The target was the guanine nucleotide-binding protein G(s) subunit alpha-like from Bilateria, or possibly one domain of it: MRILHVSGFTEEEKKEKIESIKKNIRDAILTISDAMSTLVPPVPLENPENQWRVDYMQDVASSLNFDYPSEFYQHTEALWKDKGVQAAYERSNEYQLIDCAKYFLDRVSIIKQPDYTPTEQVIIQMCFN

The starting design was a 63-residue helical minibinder: PSYEERVPEGIMEIVISLARLLRRALRDGDREAAADALRKLIRRIRKSPPHIRAYLRRRAARQ

Predicted complex (target, then binder):
Amino acid sequence: MRILHVSGFTEEEKKEKIESIKKNIRDAILTISDAMSTLVPPVPLENPENQWRVDYMQDVASSLNFDYPSEFYQHTEALWKDKGVQAAYERSNEYQLIDCAKYFLDRVSIIKQPDYTPTEQVIIQMCFN
Amino acid sequence: PSYEERVPEGIMEIVISLARLLRRALRDGDREAAADALRKLIRRIRKSPPHIRAYLRRRAARQ
Repeated sequence: MRILHVSGFTEEEKKEKIESIKKNIRDAILTISDAMSTLVPPVPLENPENQWRVDYMQDVASSLNFDYPSEFYQHTEALWKDKGVQAAYERSNEYQLIDCAKYFLDRVSIIKQPDYTPTEQVIIQMCFN
Repeated sequence: PSYEERVPEGIMEIVISLARLLRRALRDGDREAAADALRKLIRRIRKSPPHIRAYLRRRAARQ
């Protein structure tokens, strides 16, 4: 698989892989946060102050021309720590979630950095979607 | 600060973010993205309670 050769990737190929990782994070947090309200029974946020971060995901991060500004990662990290979000993640057998969601959501602090370069292990994780 | 006191600031961030994406879409000639951003912006404002709409109007007037 051509994406397994991170050390041999052109700058364009690295950019494509990073964009795919960012998209995986966005899709994962959007899917989980949407599931909180659509699951039966629904899953409440642990911290109600996080509701505006959910609203941000649904309004802003879902945008067709979304460009992954720094606040996206701040909201994602804050939501991922919320025990209600975690509970919705644990019920992912009741909806459709990418297999690598937890892997990438656990690593947002690293991925958000402007000099981030995916390792071969990260690329292999992407292939299990 | 209580949840009610934080809601206007969070809503303002969403509004500012959508406005930025709208401006970018218009600059880029991306009609679909512009329509998407505008629709979301209008809906967010219209669904906000009256006191939140008044707050948003005051913040916009200061800019």

The site was an acidic stretch of the target. Its helices supplied Glu49, Asp55, Asp59 and Glu71, along with the more hydrophobic Trp52, Tyr56 and Val60, and a loop carried Leu64, Asn65, Phe66 and Asp67. The binder's first helix laid Ile14, Leu18 and Leu21 along this surface, while its second helix reached the loop and the target's Asp55 and Asp59. All structures and binding outcomes here came from computational prediction, and none was measured.

The first step made three mutations in the binder's first helix: Pro8→Glu, Arg24→Lys and Leu26→Ile. Predicted affinity was higher, and this design became the current lead. Positions 8 and 26 had no lasting contact with the target before or after. Arg24 had formed a salt bridge with the target's Asp67, which Lys24 only grazed, while the binder's Leu21 gained packing against the target's Phe66. Removing a proline may have steadied the helix, but no mutation could be credited individually.

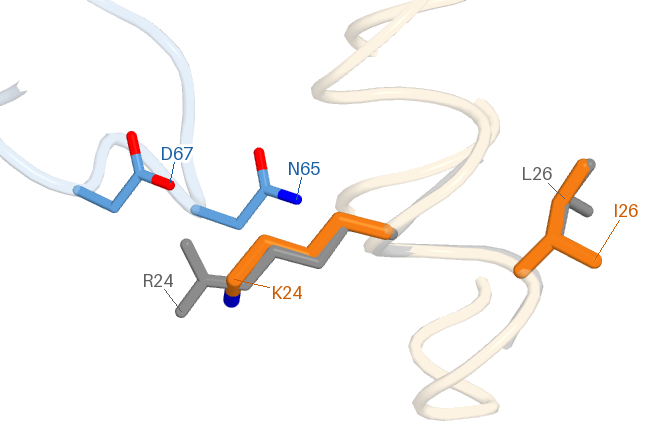
Arg24→Lys and Leu26→Ile are shown with the target's Asn65 and Asp67, with old side chains in gray, new ones in orange and target residues in blue. The close-ups each come from a single predicted structure, whose polar contacts are dashed; the discussion ignores those that don't recur across predictions.

Next came Gly10→Glu and Leu18→Tyr in the first helix, with Arg43→Met in the second. The predicted effect was strongly negative, and no reliable bound arrangement emerged. In the current lead, Gly10 lay just beside the target's Trp52, Leu18 rested on its Asp59 and Val60, and Arg43 paired with Asp59. Larger side chains may have crowded the interface, and a more negative binder would plausibly suit this acidic site less well.

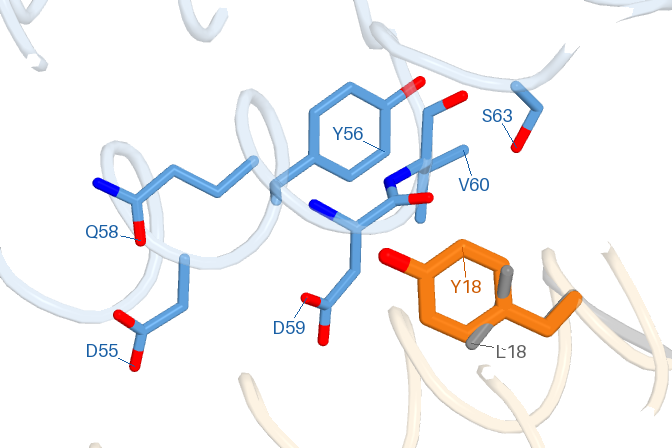
Leu18→Tyr is overlaid on the earlier design's pose, near the target's Tyr56, Asp59 and Val60.

Leu18→Met was then combined with Glu32→Trp and Asp36→Ile in the second helix. Predicted affinity was about the same, so the current lead stayed. Met18 kept contact with the target's Asp59 but not Val60. Trp32 and Ile36 both lay against the target's Leu64, as their predecessors had, although isoleucine could not make aspartate's hydrogen bond to that residue's backbone. The binder's Glu13 lost both a hydrogen bond to the target's His75 and an unfavorable approach to its Glu71, so gains and losses may have cancelled.

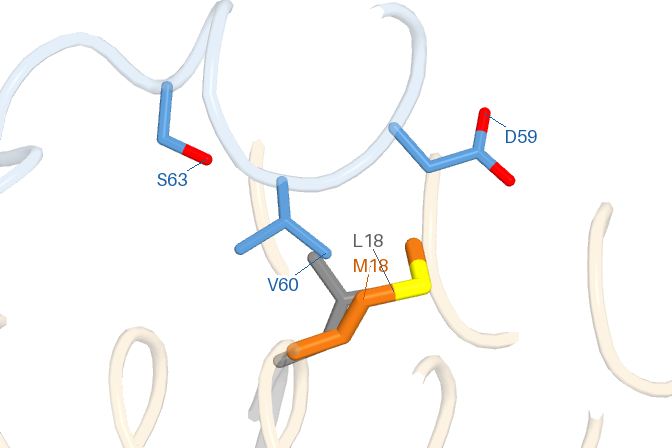
Leu18→Met is shown beside the target's Asp59, Val60 and Ser63.

The fourth step tried Leu18→Ile, Ala33→Ser and Pro50→Gly. The predicted effect was positive, and all three were carried forward. Ile18 made lighter contact than leucine with the target's Asp59 and Val60. Ser33, in the second helix, sat against the target's Asn65 as alanine had, and position 50, in the third helix, stayed clear of the interface. The binder's Lys40 moved its hydrogen bond from the target's backbone at Asp59 to that at Ser62. These contacts did not readily explain the gain.

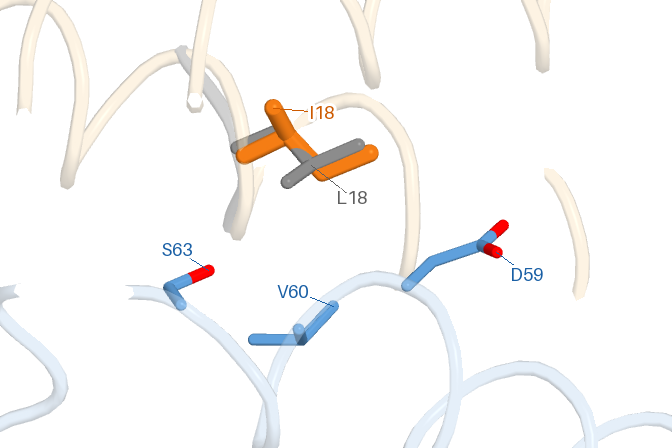
Leu18→Ile is shown with the target's Asp59, Val60 and Ser63.

Arg6→Tyr, Leu21→Ala and Ser33→Asn followed. Predicted affinity was far lower, the binder's placement became uncertain, and the mutations were dropped. Arg6, early in the first helix, had formed a salt bridge with the target's Glu49. Leu21 had nestled against the target's Asn65 and Phe66, with Ser33 also meeting Asn65. Tyrosine lacks arginine's charge and alanine fills much less space than leucine, so the binder may have lost its hold at both ends of the site.

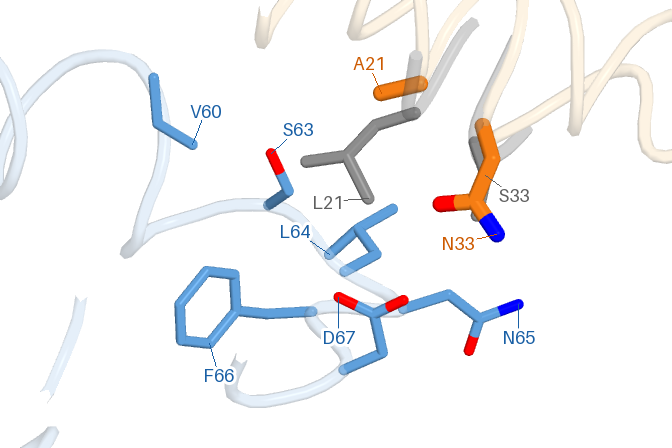
Leu21→Ala and Ser33→Asn are shown with the target's Val60, Leu64, Asn65 and Phe66.

The next step brought together Arg6→Val, Ile14→Thr and Lys40→Asp. Its predicted effect was sharply negative, with no dependable model of the complex. Valine could not keep the salt bridge to the target's Glu49, and threonine offered less hydrophobic surface where Ile14 had met the target's Asp55, Tyr56 and Asp59. Lys40, on the second helix, had hydrogen-bonded to the target's Ser62, and an aspartate there would probably be repelled by the nearby acids. Any of these could have contributed.

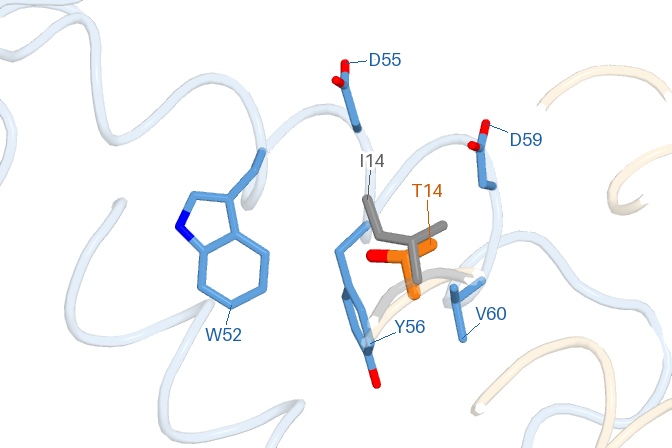
Ile14→Thr is placed on the earlier design's pose among the target's Trp52, Asp55, Tyr56, Asp59 and Val60.

Asp30→Phe, in a binder loop, was tested with Asp36→Gly and Arg44→Ser in the second helix. Predicted affinity fell steeply, and the binder found no convincing position. Asp30 had only brushed the target's Asn65, but Asp36 had bonded to the backbone of its Leu64, and Arg44 had formed salt bridges with its Asp55 and Asp59. Losing those polar anchors was a plausible cause, and glycine may also have loosened the helix.

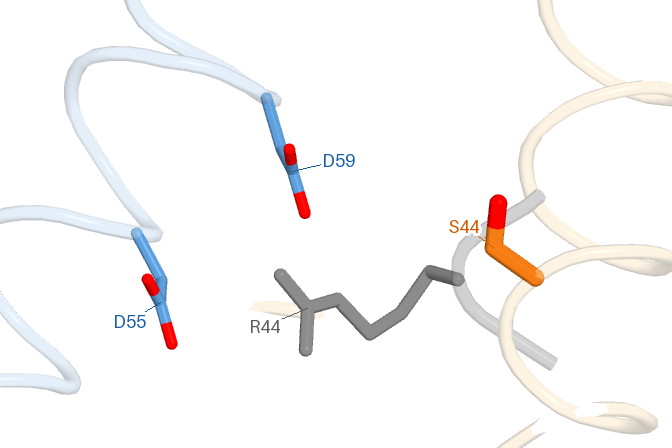
Arg44→Ser is overlaid on the earlier design's pose, facing the target's Asp55 and Asp59.

The eighth step made the single mutation Ser33→Ala, restoring the starting residue. The predicted effect was neutral, and the current lead kept serine. Both side chains rested against the target's Asn65, which suggested that the hydroxyl added little and that Ala33→Ser had not driven the fourth step's gain.

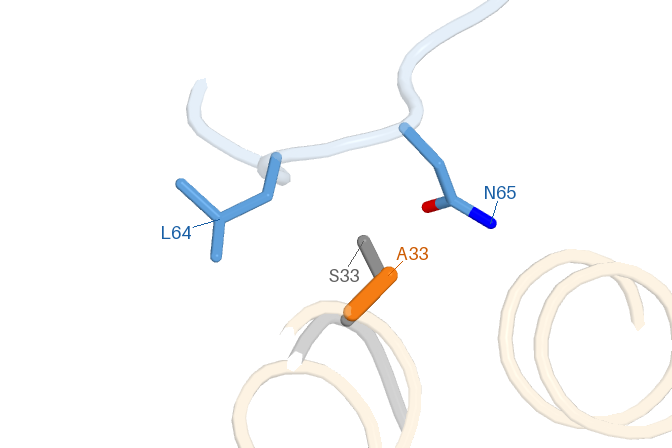
Ser33→Ala is shown next to the target's Leu64 and Asn65.

Lys24→Asn was also tried alone. Predicted affinity was essentially unchanged, and lysine stayed. Either residue only skimmed the target's Asn65 and Asp67, so a positive charge at this edge of the interface appeared dispensable in this design.

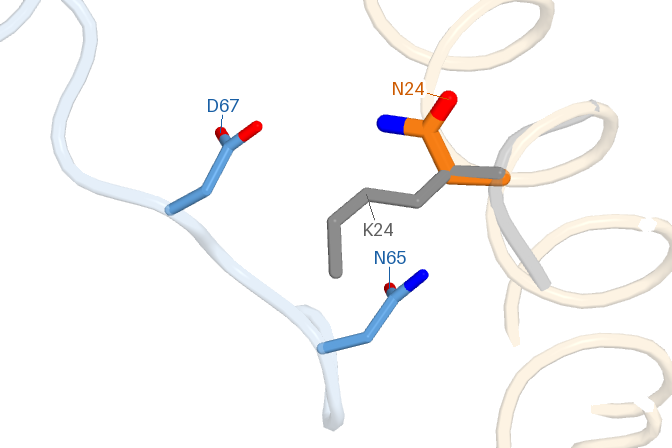
Lys24→Asn is shown with the target's Asn65 and Asp67.

Then came Gly10→Tyr, Ser17→Ile and Asp36→Gln. The predicted effect was large and negative, leaving the bound structure unresolved. Gly10 and Ser17 were small residues on the first helix, one near the target's Trp52 and the other against its Val60. Bulkier replacements may have held the helix away from the surface, even though they look chemically suited to such neighbors. Glutamine might also have disturbed the hydrogen bond to the target's Leu64.

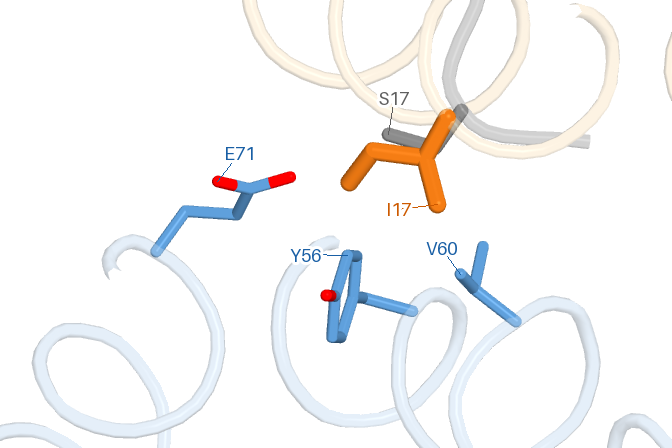
Ser17→Ile is placed on the earlier design's pose with the target's Tyr56, Val60 and Glu71.

The eleventh step, Ile18→Leu, returned another position to its starting residue. Predicted affinity was higher, making this the current lead. Leu18 settled onto the target's Asp59 and Val60, which isoleucine had scarcely reached. Along the same helix, Arg6, Glu13 and Ile14 gained packing with the target's Glu49, Glu71 and Val60, respectively. Leucine branches farther from the backbone than isoleucine, and that shape probably let the helix seat more closely. By elimination, Pro50→Gly became the likeliest source of the fourth step's gain, though it was not tested alone.

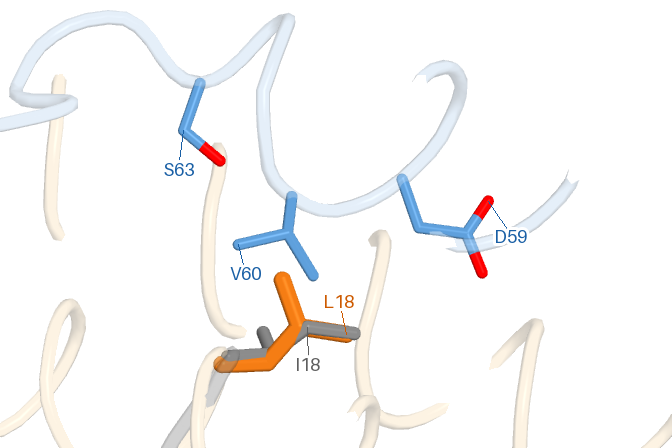
Ile18→Leu is shown against the target's Asp59, Val60 and Ser63.

Ile11→Glu, Ile14→Arg and Arg20→Trp were next, all in the first helix. Predicted affinity was much lower, and no trustworthy complex was obtained. Ile11 had lightly touched the target's Trp52 and Asp55, Ile14 had fitted among its Asp55, Tyr56, Asp59 and Val60, and Arg20 had paired with its Asp67. Arginine might seem a natural partner for those aspartates, but position 14 may have been too snug for it. The added acid at 11 and the lost charge at 20 were also possible causes.

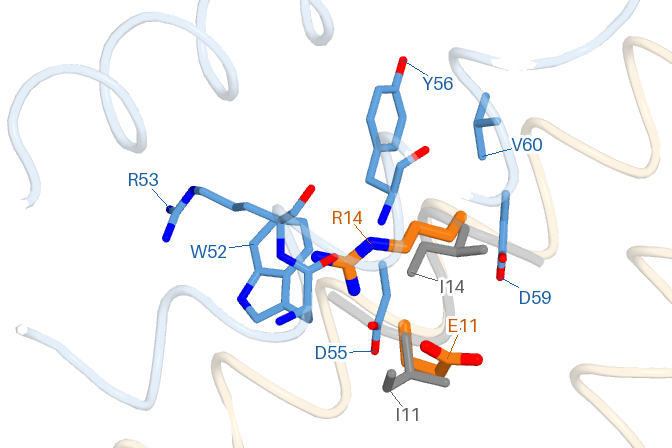
Ile14→Arg and Ile11→Glu are overlaid on the earlier design's pose near the target's Trp52, Asp55, Tyr56, Asp59 and Val60.

The following step made only Asp36→Ala. The predicted effect was negative, so aspartate was retained. Alanine lost both the packing against the target's Leu64 and the hydrogen bond to its backbone, and the binder's Ile14 slipped off the target's Val60. New hydrogen bonds from Lys24 and Lys40 to the target's backbone apparently did not compensate. Since Ile36 had kept the packing in an earlier, neutral combination, reaching Leu64 may have mattered more than the hydrogen bond itself.

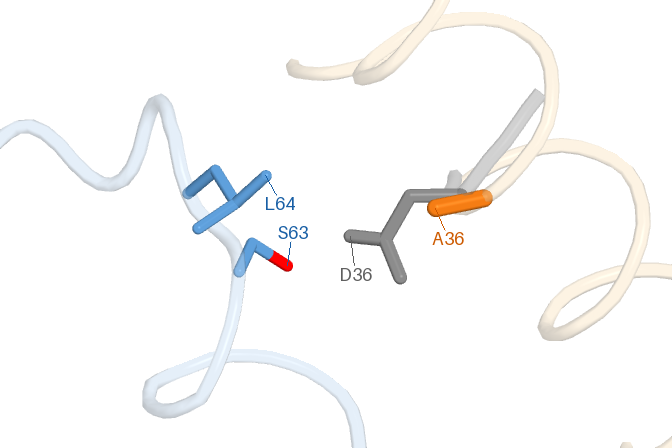
Asp36→Ala is shown beside the target's Ser63 and Leu64.

Tyr3→Phe, Leu21→Gln and Ser33→Gly were tried together. Predicted affinity came out far below that of the current lead. Phe3, near the start of the first helix, kept tyrosine's contact with the target's Glu49 and added Pro48. Gln21 left the target's Asn65 and Phe66 to hydrogen-bond with the backbone of its Val60, and Gly33 made no lasting contact. The binder's Arg20 and Lys24, both paired with the target's Asp67 in the current lead, lost those salt bridges, with Arg20 turning to Glu71. The pattern suggested a weakened grip on the target's loop.

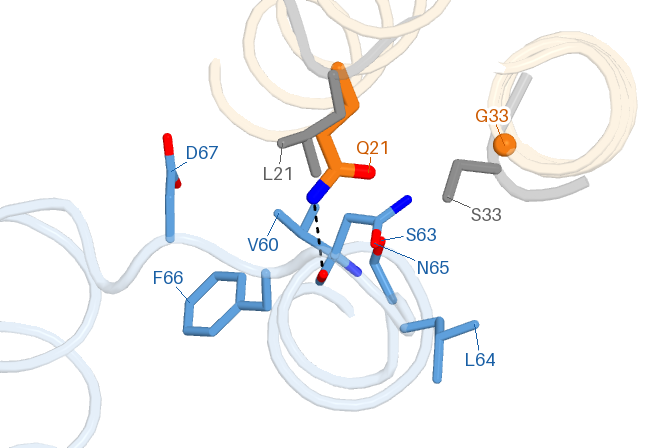
Leu21→Gln and Ser33→Gly are shown with the target's Val60, Asn65, Phe66 and Asp67.

Another step combined Arg20→Asn, Asp36→Ser and Arg43→Asn. Predicted affinity was lower, and none was kept. The original residues had engaged the target's Asp67, Leu64 and Asp59, respectively, whereas their replacements held no steady contact. Short, neutral side chains presumably lacked the reach, and at 20 and 43 the charge, to do the same work. Because Asp36→Ala alone had also been unfavorable, the arginines' share of the loss remained unclear.

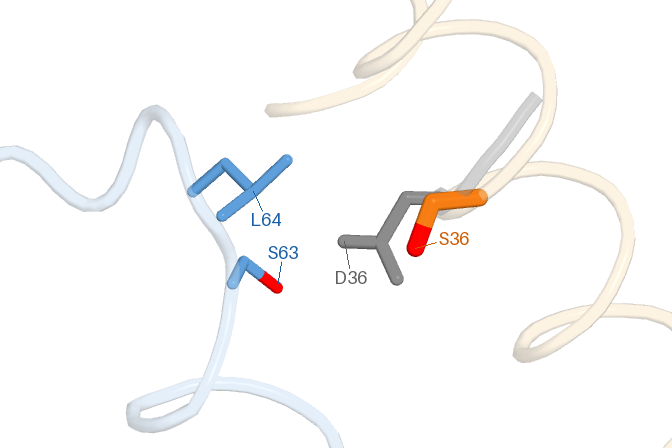
Asp36→Ser is shown with the target's Ser63 and Leu64.

Ala25→Val was tested by itself in the first helix. The predicted effect was severely negative, and the binder could no longer be placed with confidence. Ala25 had made only glancing contact with the target's Asn65, which did little to explain so large a change. Valine is bulkier and less comfortable in a helix, so it may have crowded the target's loop or disturbed the binder's own fold.

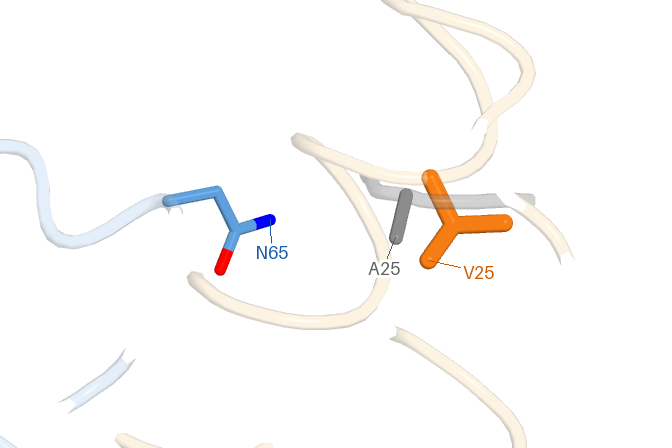
Ala25→Val is placed on the earlier design's pose beside the target's Asn65.

The best design overall came from the eleventh step: PSYEERVEEGIMEIVISLARLLRKAIRDGDRESAADALRKLIRRIRKSPGHIRAYLRRRAARQ

It carried Pro8→Glu, Arg24→Lys, Leu26→Ile, Ala33→Ser and Pro50→Gly. Its predicted affinity was far higher than the starting design's, and its interface was modelled with confidence.

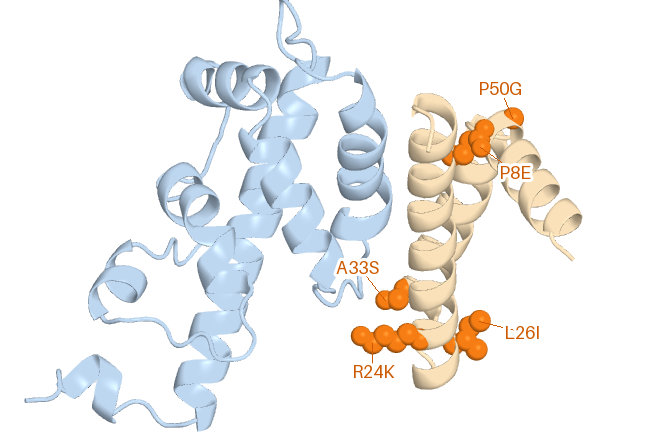
The whole final complex is shown with the target in pale blue, the binder in pale orange and the side chains that differ from the start as orange spheres.

For this target, the predictions favored a binder with a closely fitted hydrophobic strip: Ile14 against the target's Tyr56 and Val60, Leu18 against its Asp59 and Val60, and Leu21 against its Asn65 and Phe66. The clearest evidence was at position 18, where leucine outperformed isoleucine. Around the strip, they favored positive side chains, with Arg6 facing the target's Glu49, Arg20 its Asp67, Lys40 its Ser62, and Arg43 and Arg44 the patch formed by its Asp55 and Asp59, although these were changed only in combinations. Binder position 36 appeared to need enough side chain to reach the target's Leu64, while 33 accepted alanine or serine and 24 accepted lysine or asparagine.

The predictions argued against valine in place of the binder's Ala25 and, less directly, against bulk at Gly10 and Ser17, polar residues in the strip, and loss of the surrounding positive charge. The mutations that lasted all lay at the rim of the interface or away from it, leaving the central residues as they began.